The target is a bacterial limonene-1,2-epoxide hydrolase.

Target sequence: MSRTPIEIAETFFAHWTADRMEDGLAMLADDVLYDNVPFPDIVGRDGVRQFHVDFGFGKNFRAEFRVVNIAVSGNVVLSERVDVFFHSSGGTITLPVMGTLTIENGMITVWRDYFDPTDFERQLSLIKR

Starting minibinder sequence: SNEEIREELRSLLYRLQNMDPDDEEELEEIKDELEEIAEESMDEMDFGQLYLFAYAMYIVKFRLKKIEERRQ

Folding the sequences together gives this model.
Amino acid sequence: MSRTPIEIAETFFAHWTADRMEDGLAMLADDVLYDNVPFPDIVGRDGVRQFHVDFGFGKNFRAEFRVVNIAVSGNVVLSERVDVFFHSSGGTITLPVMGTLTIENGMITVWRDYFDPTDFERQLSLIKR
Amino acid sequence: SNEEIREELRSLLYRLQNMDPDDEEELEEIKDELEEIAEESMDEMDFGQLYLFAYAMYIVKFRLKKIEERRQ
Repeated sequence: MSRTPIEIAETFFAHWTADRMEDGLAMLADDVLYDNVPFPDIVGRDGVRQFHVDFGFGKNFRAEFRVVNIAVSGNVVLSERVDVFFHSSGGTITLPVMGTLTIENGMITVWRDYFDPTDFERQLSLIKR
Repeated sequence: SNEEIREELRSLLYRLQNMDPDDEEELEEIKDELEEIAEESMDEMDFGQLYLFAYAMYIVKFRLKKIEERRQ
């Protein structure tokens, strides 16, 4: 049986939360649109991979995508989350996020997150370099 | 100053978000500005500023690469 859009989304978030970046990336379409809404779009799974590697995933950052509420409209999963980012120094960033995932043929074709970029940057600035 | 660097980086990201993504001349201009910021200020940036810098530089380089690939 094919997984529902919500099951796909929950698996996706679980992979990231378990620090299984490549498993999460494998759920993205090759030409996925990665839209961190306050910032310019990134197109393509390889671009998403490089962006997260450059951020520090697999080295000095990991995340927990903590779902608060989840719903579906057709093939689009909407989530209210609290994303927590852990830096290896012990610093943390807590970021409220509203996001959408578009699911087509069992793959994520759009990954769109709405959040406060100033708040994210401010919390990052408190982590000692 | 750190606040000047932050505002400059935010301005560059705003330009990237609102420009024609295939405007090679504008991309090269933004790249030059980013490189100047790095040369002058890299050691004094905090992680928030480094995040903004890395995001901007990534987008510029990604778009320039796509333009070059279409040319070849």

All structures and changes in binding described here are computational predictions, not laboratory measurements.

## Variant 1: F47L

Substituting leucine for F47, in the binder's third helix, raises predicted affinity. The phenylalanine lies against target residues L124, I127, K128 and R129, whereas leucine keeps only the nonpolar pair, L124 and I127. A smaller, branched side chain may settle against these two more comfortably than a rigid ring. F47L is carried forward into the parent sequence.

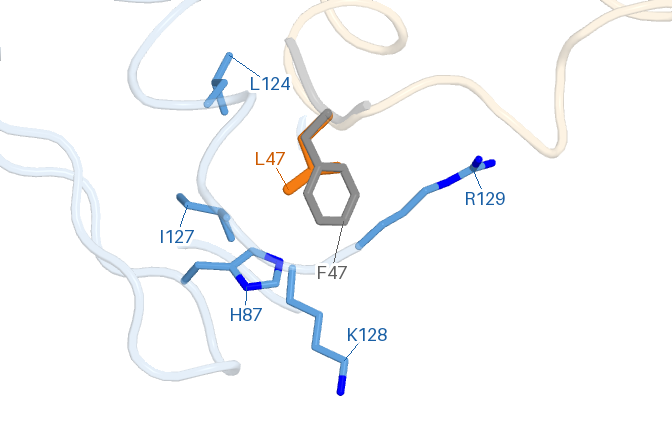
F47L beside target L124, I127, K128 and R129, with the old side chain in gray, the new one in orange and target residues in blue. Here and below, any dashes link polar atoms that lie close in one sampled model; the text goes by what most predictions agree on, which may be fewer bonds.

## Variant 2: R10K

R10K, in the binder's first helix, leaves predicted affinity about the same. Arginine forms a salt bridge with target E121, while the shorter lysine keeps the positive charge but only grazes T118 and E121. This particular bridge seems to contribute little, and the parent sequence retains R10.

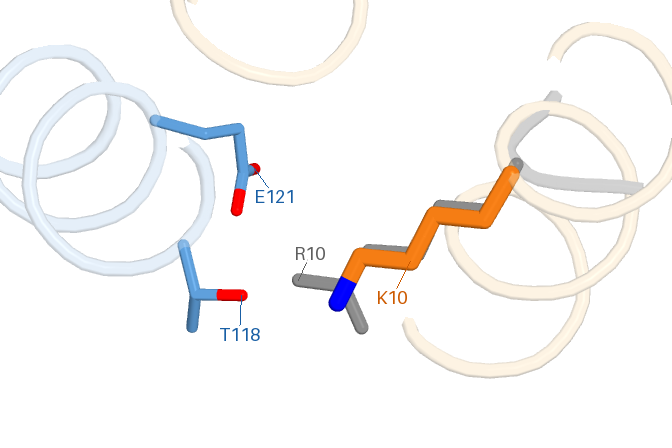
R10K with target T118 and E121.

## Variant 3: Y51D

With Y51D in the third helix, the modelled interface deteriorates sharply. The binder's tyrosine rests among target F39, F55, F120 and L124, a strongly hydrophobic group. The aspartate variant has no reliably predicted binding position, so its contacts cannot be read. Removing a ring and putting a negative charge in such oily surroundings is a likely cause. Y51 stays.

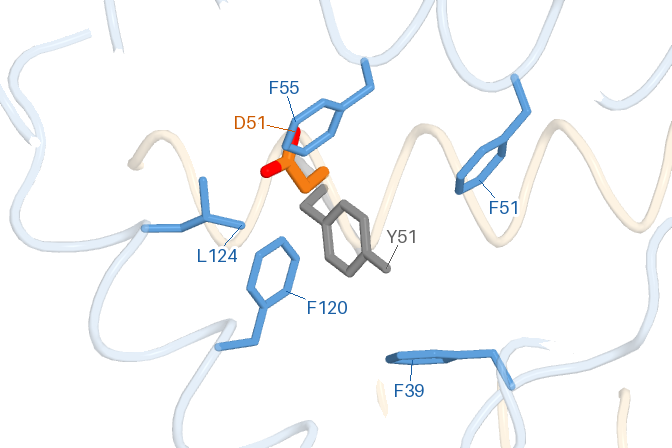
Y51D laid onto the parent's pose, among target F39, F51, F55, F120 and L124.

## Variant 4: Q17K

Q17K, in the first helix, is predicted to strengthen binding. Glutamine hydrogen-bonds to the backbone of target V37 and touches F39. Lysine preserves both interactions and also lies along P38 and P40 in the same target loop. Its long hydrocarbon stem suits these nonpolar rings, and its amino group can donate a hydrogen bond to a backbone carbonyl, a pairing that probably explains the gain. K17 joins the parent sequence.

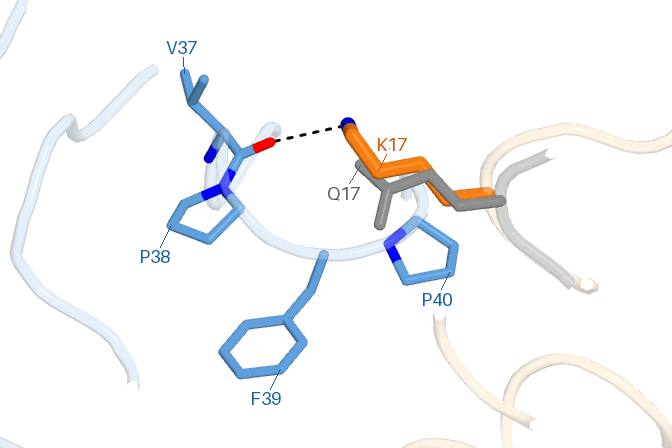
Q17K against the target loop of V37, P38, F39 and P40.

## Variant 5: E44Q

Predicted affinity is essentially unchanged by E44Q, in the binder's second helix. Glutamate and glutamine alike make only marginal contact with target R129. An acid near an arginine might look useful, but this pair forms no salt bridge, so neutralizing the acid apparently costs little. E44 is retained.

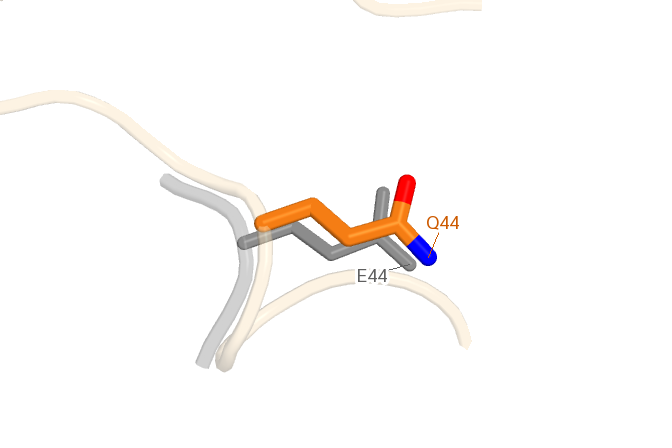
E44Q, with no target residue close enough to be drawn.

## Variant 6: Y55F

Y55F, in the third helix, gives a predicted loss. The binder's tyrosine packs against target F39 and F51 and hydrogen-bonds to N36 and the backbone of P40. Phenylalanine keeps the packing but loses the hydrogen bonds. Since the two residues differ only by a hydroxyl, the comparison suggests that this polar tip adds something the ring alone cannot supply. The parent sequence keeps Y55.

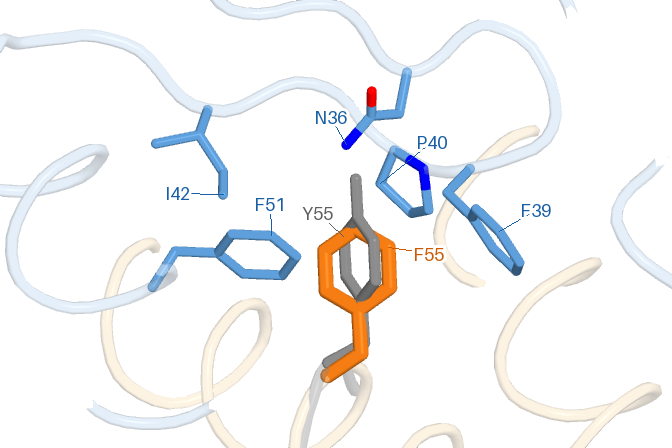
Y55F with target N36, F39, P40, I42 and F51.

## Variant 7: L47F

Restoring phenylalanine with L47F lowers predicted affinity. The ring again reaches target K128 and R129 in addition to L124 and I127, which leucine already covers. This agrees with the first variant, now with K17 present, and shows that touching more of the target need not mean a better fit. L47 remains.

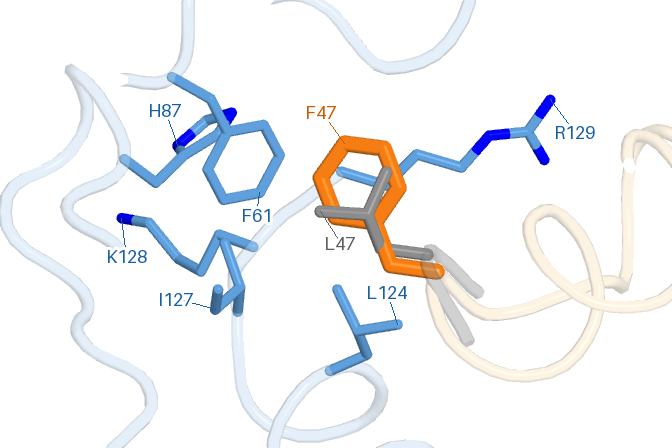
L47F with nearby target residues, including L124, I127, K128 and R129.

## Variant 8: Y58L

Y58L, farther along the third helix, brings a large predicted gain. Tyrosine contacts target I42, G47 and Q50 and hydrogen-bonds to the G47 backbone. Leucine gives up that bond and sits against target Q50 and F51, where its compact nonpolar side chain can meet an aromatic ring.

Other contacts shift too. Binder K17 gains a hydrogen bond to the target's F39 backbone, binder Y55 loses its bond to the P40 backbone, and binder R6 parts from target E121. The benefit may therefore reflect a resettling of the whole binder as well as local fit. L58 is carried forward.

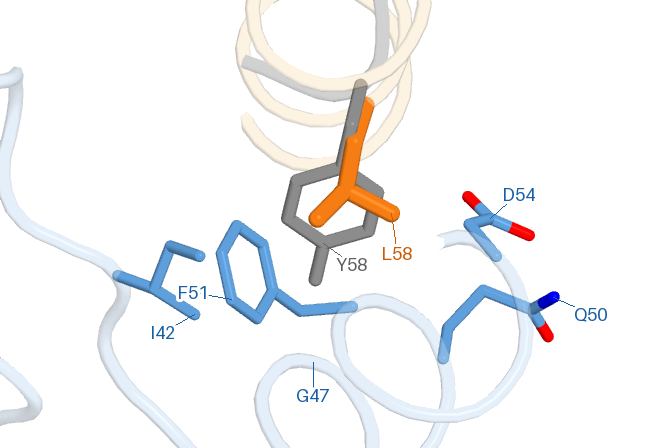
Y58L with target I42, G47, Q50, F51 and D54.

## Variant 9: L52Y

Predicted affinity falls with L52Y, also in the third helix. Both residues contact target F39 and E121, so the larger tyrosine finds no new partner. Elsewhere, binder R6 regains its salt bridge with E121, but hydrogen bonds are lost from binder K17 to the target's F39 backbone and from binder D46 to target S125. That aspartate also comes close to the like-charged E121. The extra bulk plausibly nudges the binder out of place, and L52 is kept.

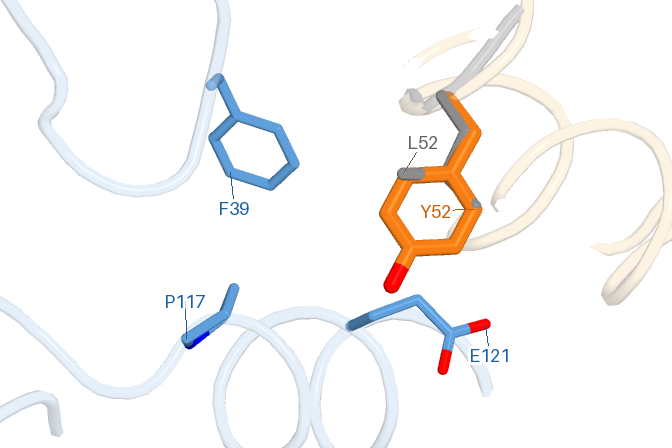
L52Y with target F39, P117 and E121.

## Variant 10: Y51L

Y51L is predicted to weaken binding. Leucine maintains tyrosine's contacts with target F55, F120 and L124 but no longer reaches F39. Binder D46 loses its hydrogen bond to target S125, while binder Y55 picks up target I42 and a bond to the P40 backbone. The loss is milder than with aspartate, yet hydrophobicity alone seems insufficient here. A flat ring may fit better among the target's phenylalanines. The parent sequence is unchanged.

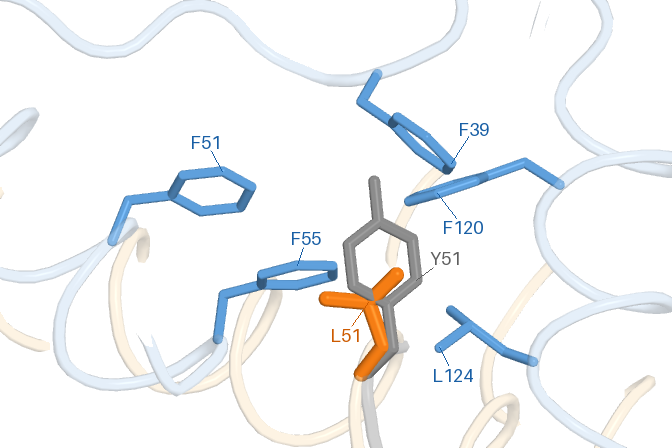
Y51L among target F39, F51, F55, F120 and L124.

## Variant 11: F62A

Trimming the third helix's F62 to alanine, F62A, makes no appreciable difference to predicted affinity. The ring lies against target G47, and alanine has no persistent target contact. Binder Y55 again gains target I42 and the P40 backbone bond. Either these changes offset the loss or the ring contributes little in the first place. F62 stays.

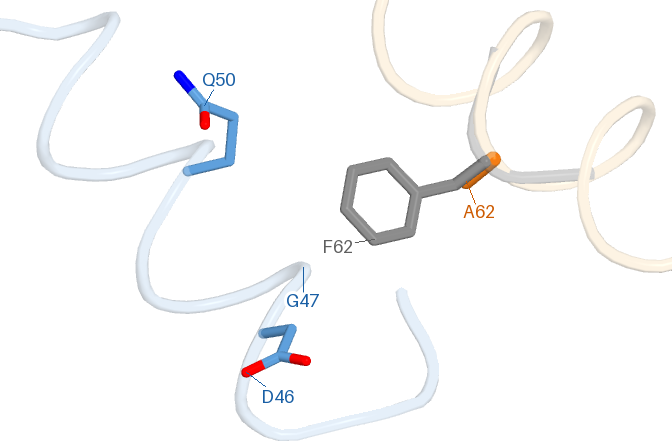
F62A near target D46, G47 and Q50.

## Variant 12: L47Q

Predicted affinity holds steady with L47Q. Glutamine keeps leucine's contact with target L124 and drops the one with I127. Because a polar residue does about as well as leucine while phenylalanine does worse, this binder position seems more sensitive to bulk or shape than to hydrophobicity. The parent sequence keeps leucine.

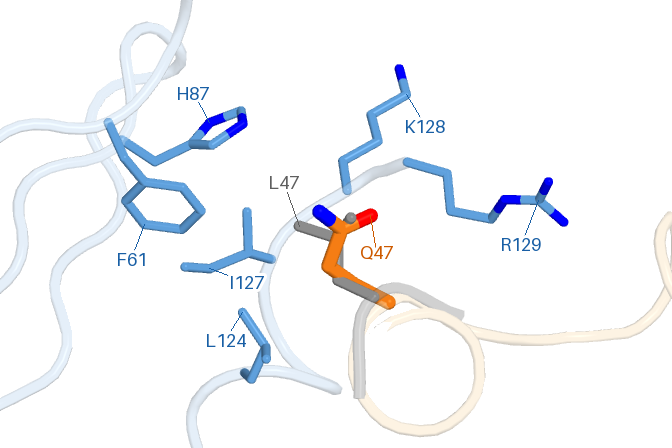
L47Q with nearby target residues, including L124 and I127.

## Variant 13: K17G

K17G produces a large predicted loss. In the parent sequence, lysine hydrogen-bonds to the backbone of target V37 and F39 and packs along P38, F39 and P40. Glycine, with no side chain, merely brushes P40, and binder I59 also loses contact with target I42. The lysine appears to be a major anchor on this loop, although glycine's tendency to destabilize helices could add to the damage. K17 is retained.

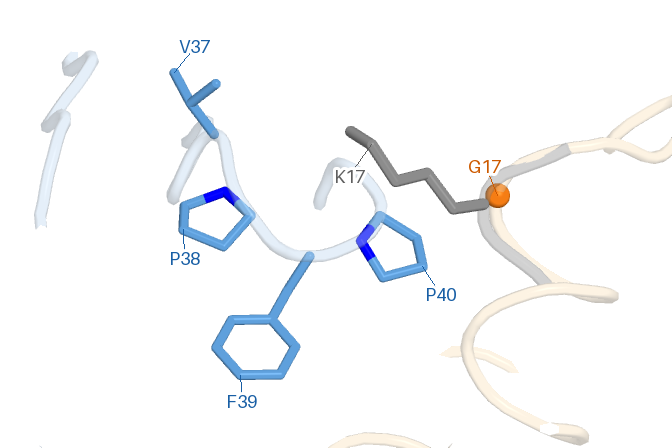
K17G beside target V37, P38, F39 and P40.

## Variant 14: I59L

The modelled interface deteriorates with I59L, in the third helix. Isoleucine touches target P40 and I42, whereas leucine touches only P40. Binder Y55 takes up contact with I42 and bonds to the P40 backbone, but this does not rescue the variant. The two isomers differ in where they branch, and isoleucine's branch close to the backbone probably suits this surface better. I59 remains.

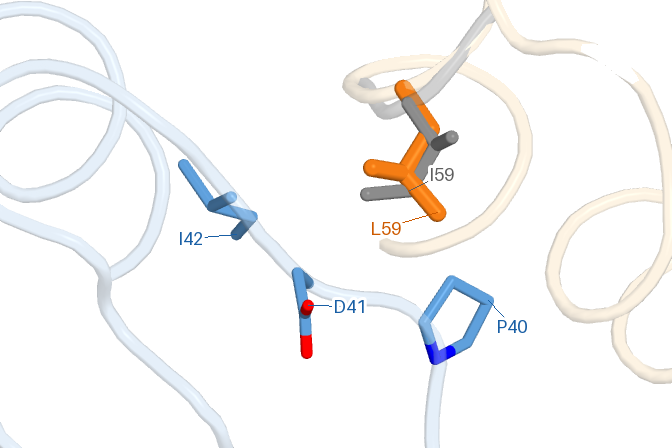
I59L with target P40, D41 and I42.

## Variant 15: L16Y

Predicted affinity is much lower with L16Y, in the first helix. Either side chain contacts target P40, so the informative changes lie elsewhere. Binder K17 loses its packing on target P38, and binder Y55 exchanges its hydrogen bond to target N36 for one to the P40 backbone. The salt bridge from binder R6 to target E121 returns. The larger ring may disturb how K17 and Y55 sit on the target, though the contacts do not fully explain so large a drop. L16 is kept.

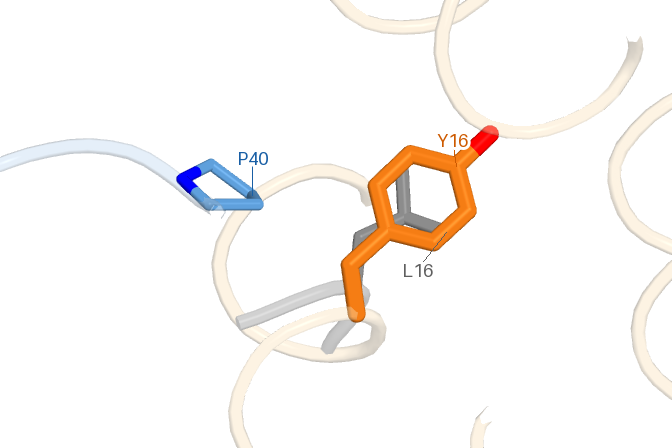
L16Y next to target P40.

## Variant 16: I5V

I5V, near the start of the first helix, has a neutral effect on predicted affinity. Neither residue makes lasting contact with the target, so little is expected from removing a single carbon. The neighbouring binder R6 forms its salt bridge with target E121, with no evident benefit. The parent sequence retains I5.

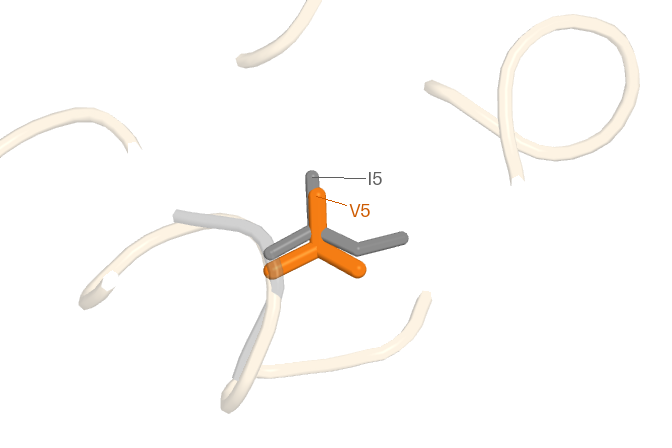
I5V, with no target residue near enough to be drawn.

## Variant 17: G48W

Predicted affinity falls steeply with G48W, in the third helix. Glycine sits just within reach of target E121, L124 and S125. Tryptophan packs against F39, F120, E121 and L124 and hydrogen-bonds to E121, and binder R6 and Y55 gain contacts too. However, binder D46 loses both its packing and its hydrogen bond with target S125, and binder Y51 loses target F39. Glycine probably lets the helix approach closely, while tryptophan wedges into space that established contacts depend on. G48 stays.

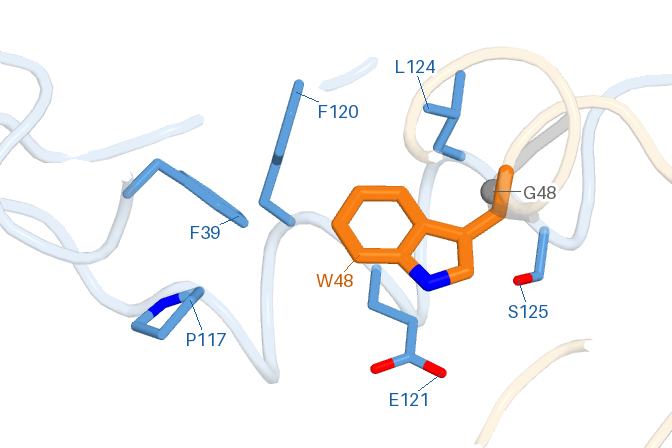
G48W with target F39, P117, F120, E121, L124 and S125.

## Variant 18: Y51H

The modelled interface improves with Y51H. Histidine keeps tyrosine's contacts with target F120 and L124 and trades target F39 and F55 for target F51. Binder R6 also regains its salt bridge with E121, but that bridge appears in weaker variants as well and is unlikely to be the whole explanation. Alongside the aspartate and leucine results, this suggests that the site prefers a flat aromatic ring, with the smaller one fitting better. H51 is carried forward.

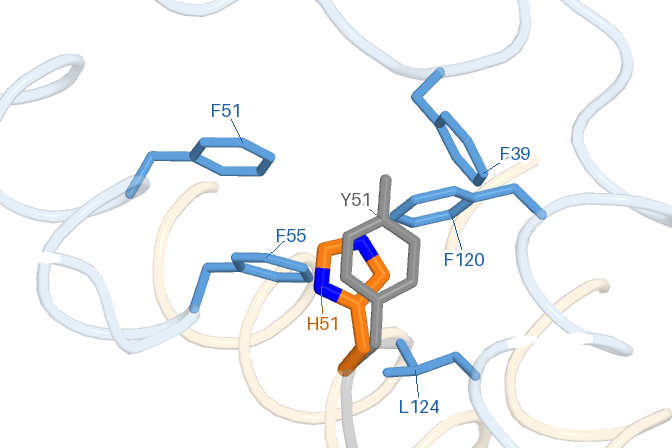
Y51H among target F39, F51, F55, F120 and L124.

## The final design and the target's preferences

The best design combines Q17K, F47L, Y51H and Y58L. Its predicted affinity is much higher than that of the starting design, and its interface is modelled with confidence.

Final minibinder sequence: SNEEIREELRSLLYRLKNMDPDDEEELEEIKDELEEIAEESMDEMDLGQLHLFAYAMLIVKFRLKKIEERRQ

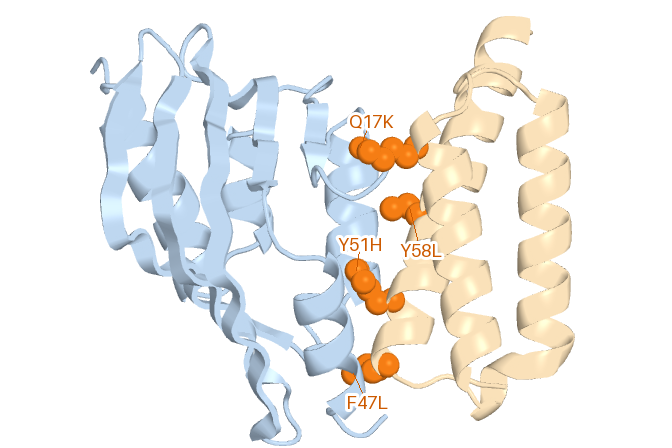
The final complex, with the target in pale blue, the binder in pale orange and side chains that differ from the start shown as orange spheres.

The predictions favor a close hold on the target loop from V37 to I42. Binder position 17 does best with lysine, which offers both a nonpolar stem and hydrogen bonds to the target backbone. Leucine at binder positions 16 and 52 and isoleucine at 59 supply well-shaped packing around it, and binder Y55 combines a ring against the loop with a hydroxyl for target N36.

Along the target's helices, the predictions favor modest size: histidine at binder position 51 against target F51, F120 and L124, leucine at 58 against target Q50 and F51, glycine at 48, and leucine or glutamine at 47. Binder positions 5, 10, 44 and 62 tolerate the substitutions tried, and salt bridges to target E121 are a poor guide to predicted affinity.

The changes to avoid are large aromatic residues at binder positions 16, 47, 48, 52 and 58, aspartate or leucine at 51, leucine at 59, and removal of the K17 side chain or the Y55 hydroxyl. In these models, the target rewards side chains that fit without displacing their neighbours.